Target, the AraC-type arabinose-binding/dimerisation domain-containing protein from Dichelobacter nodosus: MQHYALDPNALLGGILAEDETQQIVQLALQKGNEIPPYCANAVILLIVFNGRAEIITQQEKYTAAQYDIIRLAANERHRISALEDNTLILAVKQFVAA

Starting nanobody (VHH), numbered sequentially along the chain: QVQLQESGGGLVQAGGSLRLSCAASGRTSGIKTMAWFRQTPGKEREFVAAIQWDLDIELYADSVKGRLTISRGNAKNTVSLQMNVLKPDDTAVYYCAAVEGLKSIKEAYWGQGTQVTVSS

Modelled complex:
């Protein structure tokens, strides 16, 4: 059993866990921080634990708040913009290919 | 046990450019984020930009977007801040910070700072 705790006070964030099948990332953002356009050969869940963020894809944008879950398809390009201080997001990447 | 050394500060005319550099030494293997902050007398340190090594993510304060660029330096454990179209409001002491793993800015290592002065 492996366990991890989110730290809302982390600077920016980082990788919590990673192996050949998945990557788990904490993003700790302040208002106006942006994650630049990104995609991976992975299905990505973005789970908002605190704050608010705008998730922008090529086709749409969505304002995600606490307890929202955003599911991004493999290779779906997106960027993230924090709308509030102390915006805490967990990103779970499930890689498509081994 | 991590030491940071900034360089590249100086006096420049408005509209000009400077390139700051920061090198980390010591037990640097755990450093995952490096950042630049700046401070004017009588004010708190202000976030400028940060880079996260593992995610290859760069973040910028709104006040500097499009003018300042953080990047990895030429040497291992080095970051640069390319500063273009400088304004008098950019005058400050610029500090380099480094954070291990997922630790907060309160647990950061700090450099001594380098003065940037922008004259009209």
């Amino acid at each position: 059993m492996q366990h991890y705790a989110l730290d809302p006070n982390a600077l920016l964030g980082g990788i919590l866990a990673e192996d050949e099948t998945q990557q788990i990332v904490q993003l700790a953002l302040q208002k106006g921080n942006e994650i630049p356009p990104y995609c991976a050969n992975a299905v990505i869940l973005l789970i908002v634990f605190n704050g608010r963020a705008e998730i922008i894809t090529q086709q749409e944008k969505y304002t995600a708040a606490q307890y929202d879950i955003i599911r991004l398809a493999a290779n779906e390009r997106h960027r993230i913009s924090a709308l509030e201080d102390n915006t805490l997001i967990l990103a779970v990447k499930q890689f498509v290919a081994a | 046990q991590v030491q940071l050394q900034e360089s590249g500060g100086g006096l420049v005319q408005a509209g000009g450019s400077l390139r700051l550099s920061c090198a980390a030494s010591g037990r640097t293997s755990g450093i995952k984020t490096m950042a630049w902050f700046r401070q004017t007398p009588g004010k708190e340190r202000e976030f400028v930009a940060a880079i996260q090594w593992d995610l290859d993510i760069e973040l910028y304060a709104d006040s500097v977007k499009g003018r300042l660029t953080i990047s990895r330096g030429n040497a291992k454990n080095t970051v640069s801040l390319q500063m273009n179209v400088l304004k008098p409001d950019d005058t400050a002491v610029y500090y380099c910070a480094a954070v291990e793993g997922l630790k907060s800015i309160k647990e950061a290592y700090w450099g001594q700072g380098t003065q940037v002065t922008v004259s009209s």

All structures and outcomes below were predicted computationally, and none was confirmed by experiment.

## Design 1

The starting nanobody, as the first working design, received Ile57→Thr in CDR2 and Ser104→Asn in CDR3. Ile57 had rested against target Ile35, and Ser104 against target Asn9. The calculation disfavored the pair, and neither mutation was kept. No reliable binding pose emerged, and the two effects could not be separated.

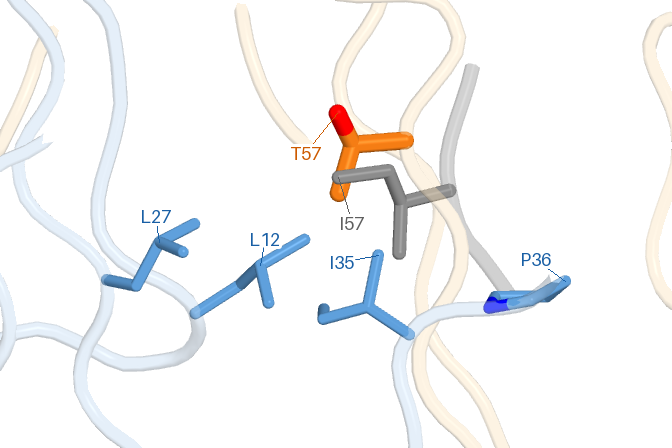
Ile57→Thr near target Leu27 and Ile35, with the old side chain gray, the new one orange and target residues blue. In every panel, a dashed line is a polar contact in that particular model; a bond that most other predictions lack is treated as absent in the text.

## Design 2

Leu55→His replaced a CDR2 side chain that lay against target Gly14, Ile15 and Val25. It was disfavored and discarded. The complex could not be modelled with confidence, so a poor fit of the rigid imidazole ring remained only a conjecture.

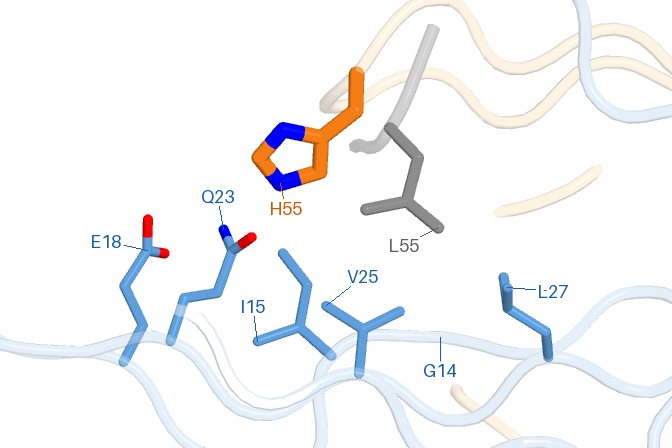
Leu55→His beside target Gly14, Ile15 and Val25.

## Design 3

In CDR3, Lys103→Arg altered a residue that only grazed target Ala10 and Leu11. The calculation was indifferent, and lysine stayed. Arginine made the same marginal contact, as might be expected when one long, positive side chain replaces another.

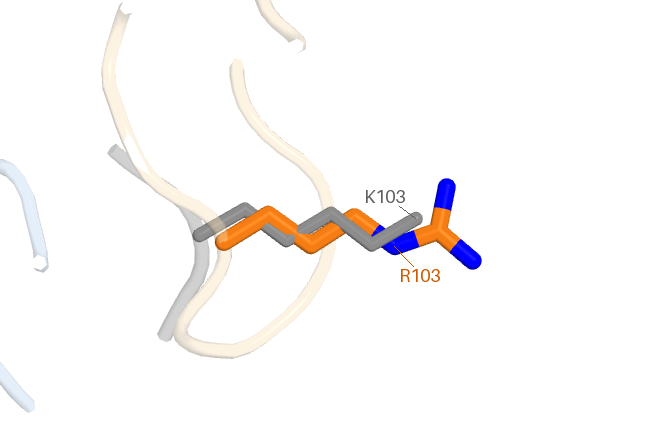
Lys103→Arg, with no target residue close enough to be drawn.

## Design 4

Leu59→Ala shortened a CDR2 side chain that touched target Leu12, Leu29 and Asn33. The calculation favored this mutation, which entered the working design. Alanine still met Leu12 and Asn33 but no longer reached Leu29. Improvement despite a lost contact suggested that leucine had been too bulky for the two surfaces to settle together.

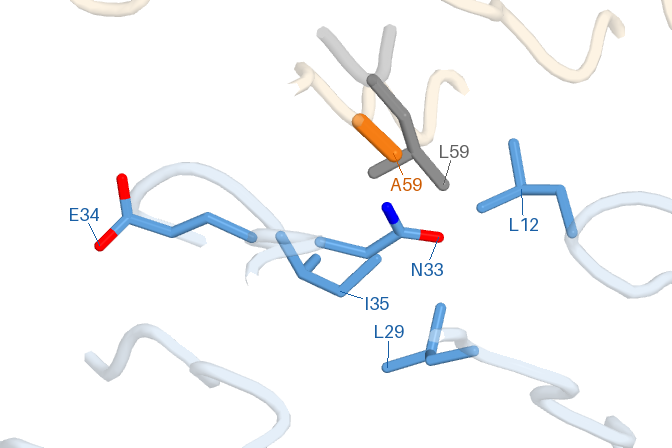
Leu59→Ala facing target Leu12, Leu29 and Asn33.

## Design 5

Lys106→Glu reversed the charge of a CDR3 residue that had no persistent contact with the target. The result was essentially unchanged, and the mutation was set aside. Glutamate found no partner either, which probably explained why the charge mattered so little.

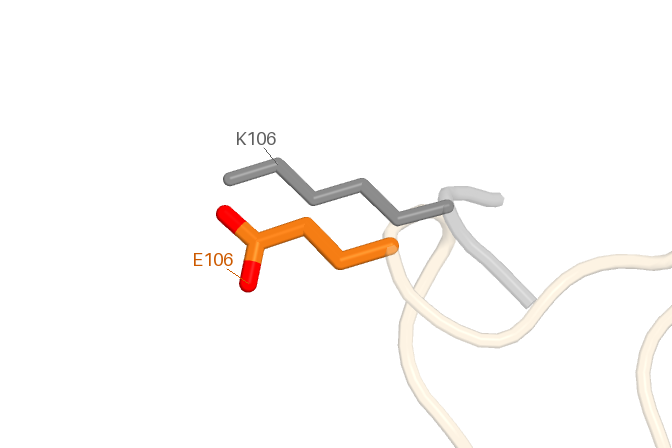
Lys106→Glu, with no target residue within drawing range.

## Design 6

Leu55→Asn put a small amide in place of the CDR2 leucine that contacted target Gly14, Ile15 and Val25. It was strongly favored by the calculation and joined Ala59 in the working design.

Asn55 touched only Ile15, but contacts shifted elsewhere. Binder Phe47 met target Asn33, binder Ile57 reached target Leu27, and binder Tyr60 formed a backbone-to-backbone hydrogen bond with target Glu34. Binder Asp54 and Leu102 lost their packing against target Ile15 and Leu16, respectively, and binder Lys65 lost its hydrogen bond to the backbone of target Gly32. A compact polar residue may have let the nanobody reseat in a way that leucine and the larger histidine did not.

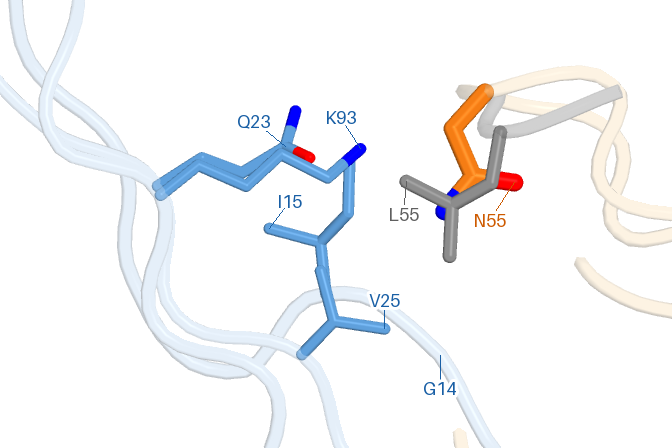
Leu55→Asn near target Gly14, Ile15 and Val25.

## Design 7

Ser104→Ala removed the hydroxyl from a CDR3 residue lying against target Asn9. The calculation showed no clear preference, so serine remained. Alanine preserved the contact, implying that the hydroxyl contributed little.

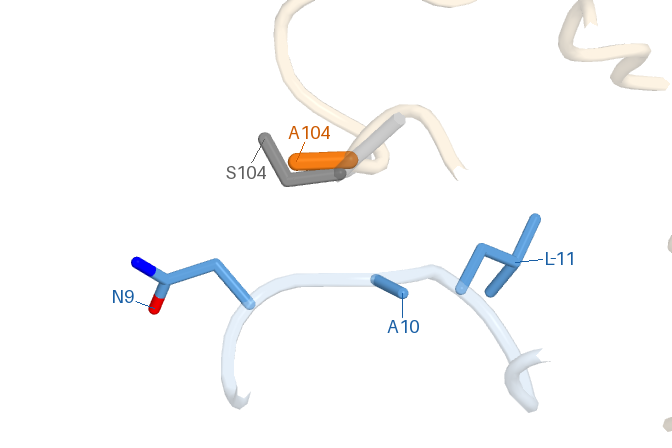
Ser104→Ala beside target Asn9, Ala10 and Leu11.

## Design 8

Thr33→Arg in CDR1 was combined with Gln52→Asp in CDR2. Thr33 had touched target Leu11 and hydrogen-bonded to the backbone of target Gly13, while Gln52 lay against target Gly14. The combination was strongly disfavored and was dropped.

Arg33 bonded to the backbone of target Leu11 and Gly13, but Asp52 scarcely reached the target. Binder Leu102 lost contact with target Gly13, and binder Lys103 lost its backbone hydrogen bond to target Leu11. Charged groups may have been costly to bury against this uncharged stretch, although neither mutation could be blamed alone.

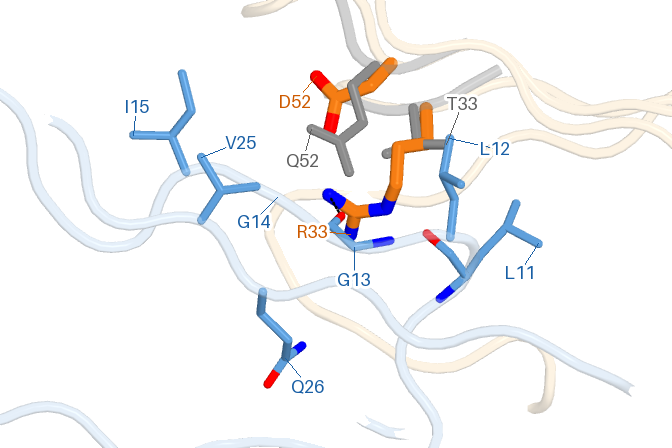
Thr33→Arg and Gln52→Asp along target Leu11 through Ile15.

## Design 9

Leu102→Phe enlarged a CDR3 side chain that covered target Gly13 and Gly14. It was neither favored nor disfavored, and was not adopted. The ring additionally reached target Ala10, Ile15 and Leu16, so broader contact did not by itself improve predicted binding.

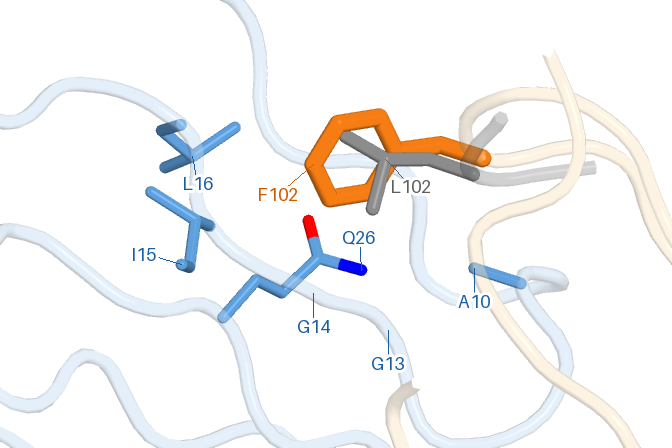
Leu102→Phe near target Ala10 and Gly13 through Leu16.

## Design 10

Ala50→Thr introduced a branched side chain where CDR2 met target Leu12. The calculation strongly disfavored it, and alanine was retained. Threonine still touched Leu12, so the contacts did not explain the penalty. Crowding or an unsatisfied buried hydroxyl could have been responsible.

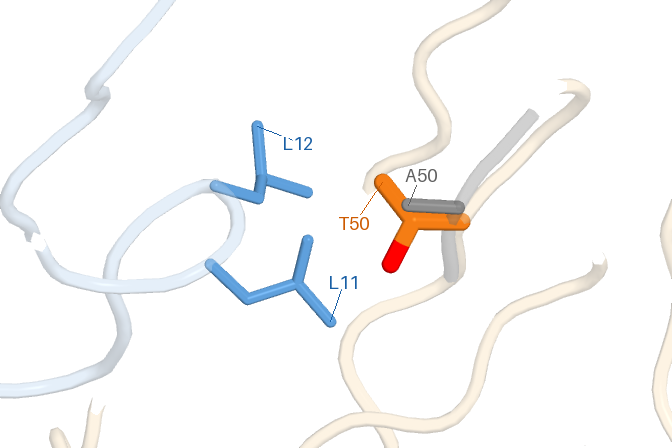
Ala50→Thr next to target Leu11 and Leu12.

## Design 11

Thr33→Gln lengthened the CDR1 residue that contacted target Leu11 and bonded to the backbone of target Gly13. Favored by the calculation, it was carried forward with Asn55 and Ala59.

Gln33 hydrogen-bonded to the backbone of target Leu11, Leu12 and Gly13. Binder Gln52 gained a bond to the backbone of target Gln26 and binder Leu102 regained target Leu16, while binder Glu58 parted from target Pro36. A longer neutral side chain that both donates and accepts hydrogen bonds probably suited this accessible main chain.

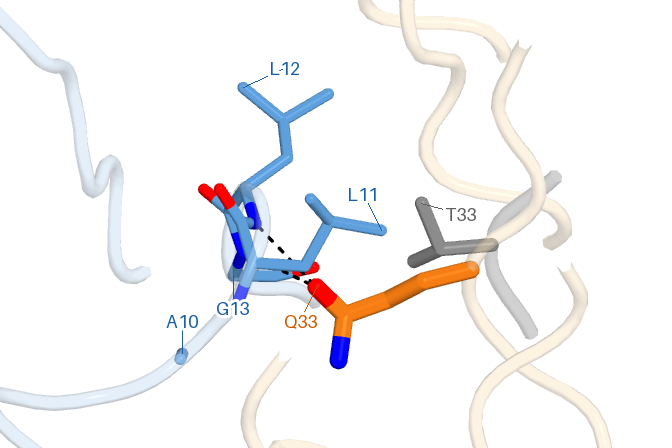
Thr33→Gln alongside target Leu11, Leu12 and Gly13.

## Design 12

Ile57→Trp placed an indole at the CDR2 position that rested on target Leu27 and Ile35. This was strongly disfavored, and isoleucine stayed. No dependable pose was obtained, but the ring may have been too large for this hydrophobic patch.

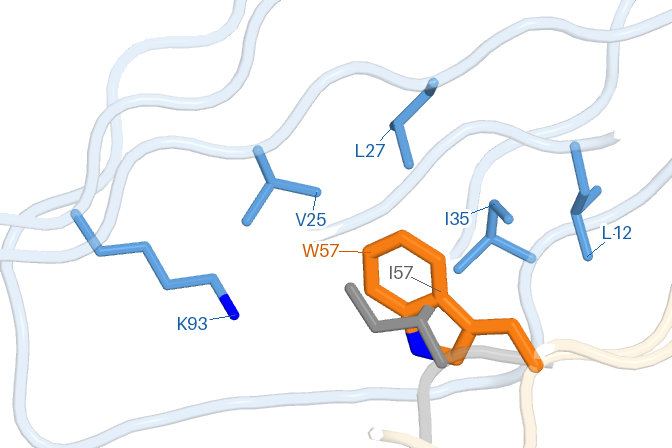
Ile57→Trp near target Leu12, Leu27 and Ile35.

## Design 13

Asp54→Gly removed a CDR2 side chain at a position that merely brushed target Ile15. The outcome was neutral, leaving the working design unchanged. Glycine was equally peripheral. Binder Ile57 and Glu58 picked up target Tyr38 and Pro36, respectively, while binder Gln33 lost its bond to target Leu11, and these shifts may have offset one another.

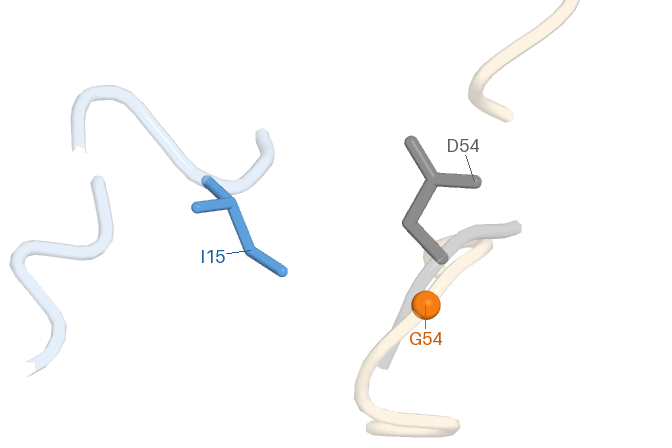
Asp54→Gly beside target Ile15.

## Design 14

Ala59→Tyr put an aromatic ring where the CDR2 alanine touched target Leu12. The calculation strongly disfavored the mutation, and it was not kept. The nanobody could not be placed reliably. Together with the earlier preference for alanine over leucine, this pointed to limited room at position 59.

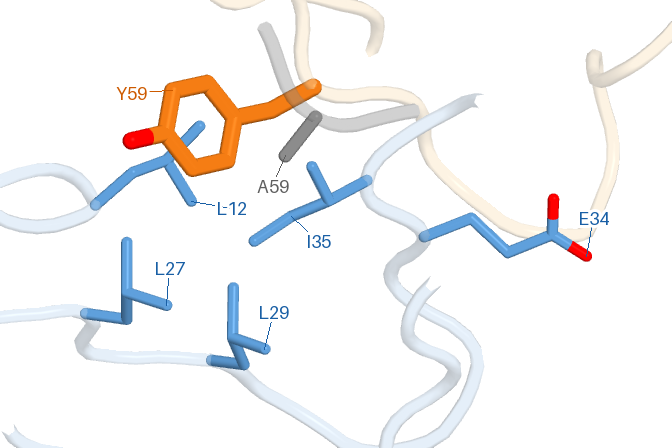
Ala59→Tyr near target Leu12, Leu29 and Ile35.

## Design 15

Asn55→Val in CDR2 was paired with Ile105→Arg in CDR3. The original residues had contacted target Ile15 and Leu11, respectively. The pair was strongly disfavored and discarded.

Both contacts survived, and Arg105 added a backbone-to-backbone hydrogen bond with target Asn9. However, binder Gln33 lost its bond to target Leu11, and binder Gln52 lost both bonding and packing with target Leu12. A nonpolar residue at 55 or a charge beside Leu11 could have disturbed the fit, but neither mutation was tested alone.

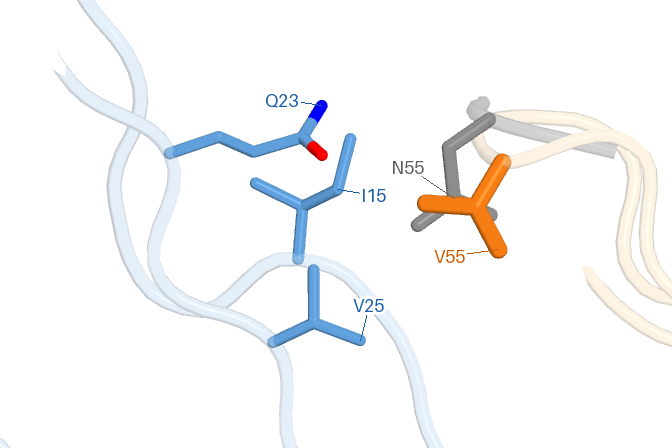
Asn55→Val near target Ile15, Gln23 and Val25.

## Design 16

Val99→Tyr enlarged a CDR3 residue that sat against target Leu11. It was strongly disfavored by the calculation, so valine remained. Tyrosine made no lasting target contact. Binder Gln33 no longer packed against Leu11, and both it and binder Gln52 lost hydrogen bonds to the backbone of target Leu12. The ring probably did not fit the space valine had filled and displaced its neighbors.

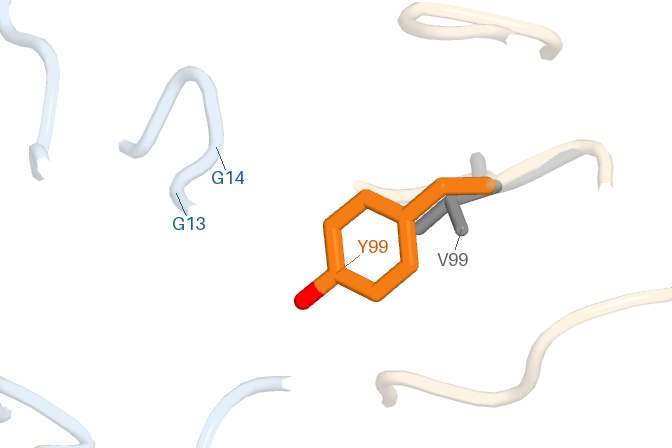
Val99→Tyr near target Gly13 and Gly14, with the old binder superimposed on the new pose.

## Design 17

Gln52→Ile in CDR2 accompanied Leu102→Arg in CDR3. Gln52 had packed along target Leu12 through Gly14 and bonded to the backbone of target Leu12, Gly13 and Gln26. Leu102 had touched target Gly13, Gly14 and Leu16. The calculation favored the pair, and both entered the working design.

Ile52 kept the packing without the hydrogen bonds. Arg102 retained leucine's contacts and added a salt bridge with target Asp7 and a hydrogen bond to the backbone of target Ala5. Its aliphatic stem apparently stood in for leucine while its charged tip reached new partners, though the gain could not be assigned to either mutation.

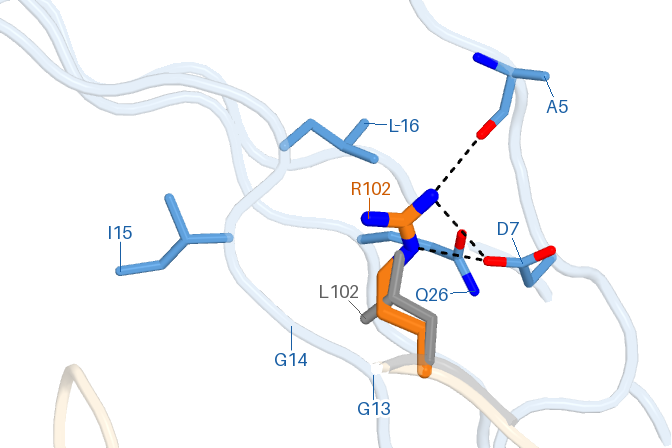
Leu102→Arg with target Ala5, Asp7, Gly13, Gly14 and Leu16.

## Design 18

Lys103→Trp changed a CDR3 residue whose backbone hydrogen-bonded to that of target Leu11. The mutation was strongly disfavored and left out. Tryptophan lost that bond and only skimmed target Ala10 and Leu11. Binder Gln33 and Arg102 also lost packing against target Leu11 and Gly13, respectively, suggesting that the bulky ring had shifted the loop.

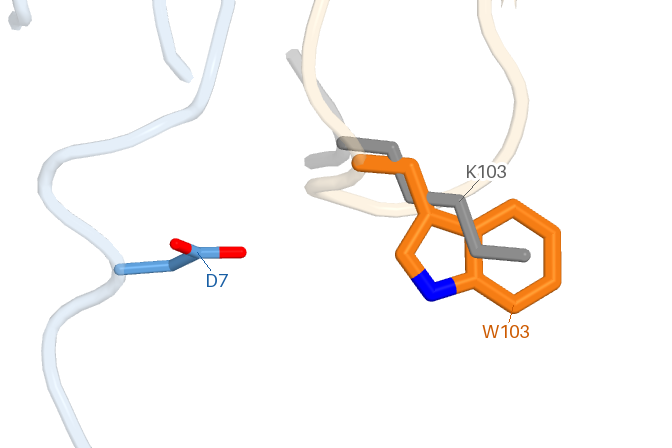
Lys103→Trp near target Asp7.

## Design 19

Lys106→Glu was applied again, now to the updated working design, in which this CDR3 lysine still lacked a stable target contact. The calculation registered no appreciable difference, and lysine was kept. Glutamate again stayed unengaged, consistent with a position outside the interface.

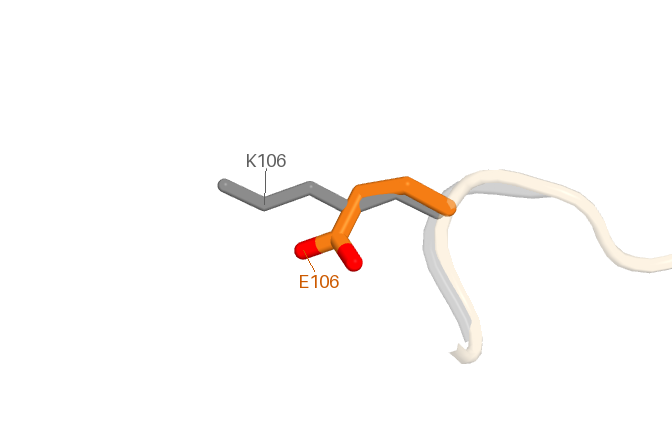
Lys106→Glu, with no target residue near enough to appear.

## Final design

The best design overall carried Thr33→Gln, Gln52→Ile, Leu55→Asn, Leu59→Ala and Leu102→Arg. The calculation strongly favored it over the starting nanobody, and its interface was predicted with confidence.

Final sequence: QVQLQESGGGLVQAGGSLRLSCAASGRTSGIKQMAWFRQTPGKEREFVAAIIWDNDIEAYADSVKGRLTISRGNAKNTVSLQMNVLKPDDTAVYYCAAVEGRKSIKEAYWGQGTQVTVSS

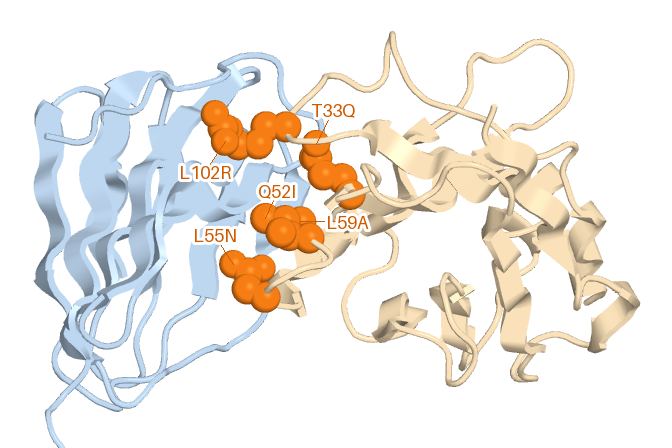
The whole final complex, with the target pale blue, the binder pale orange and side chains that differ from the start as orange spheres.

## What the predictions favored

The modelled interface centered on target Leu11 through Gly14, which offered hydrophobic side chains and accessible backbone. Binder Phe37, Val99 and Ile105 packed against target Leu11, while binder Ala50, Ile52 and Ala59 met target Leu12. The target backbone in this stretch was hydrogen-bonded by binder Gln33 and the main chain of binder Lys103. Nearby, binder Ile57 covered target Leu27 and Ile35, and framework residues Phe47, Tyr60, Asp62 and Lys65 engaged target Gly32 through Pro36.

On the binder, the predictions favored neutral amides at 33 and 55 (glutamine and asparagine, respectively), alanine at 50 and 59, and modest aliphatic side chains at 57 and 99. Isoleucine at 52 and an arginine at 102 that reached target Asp7 were favored as a pair. The mutations tried singly at 54, 104 and 106 made little difference.

The main thing to avoid was bulk at closely fitted positions: threonine at 50 and aromatic rings at 57, 59, 99 and 103 were all strongly disfavored, although position 102 tolerated a ring. Designs that added charges at 33 and 52, or at 105, also fared poorly, but that evidence came only from paired mutations.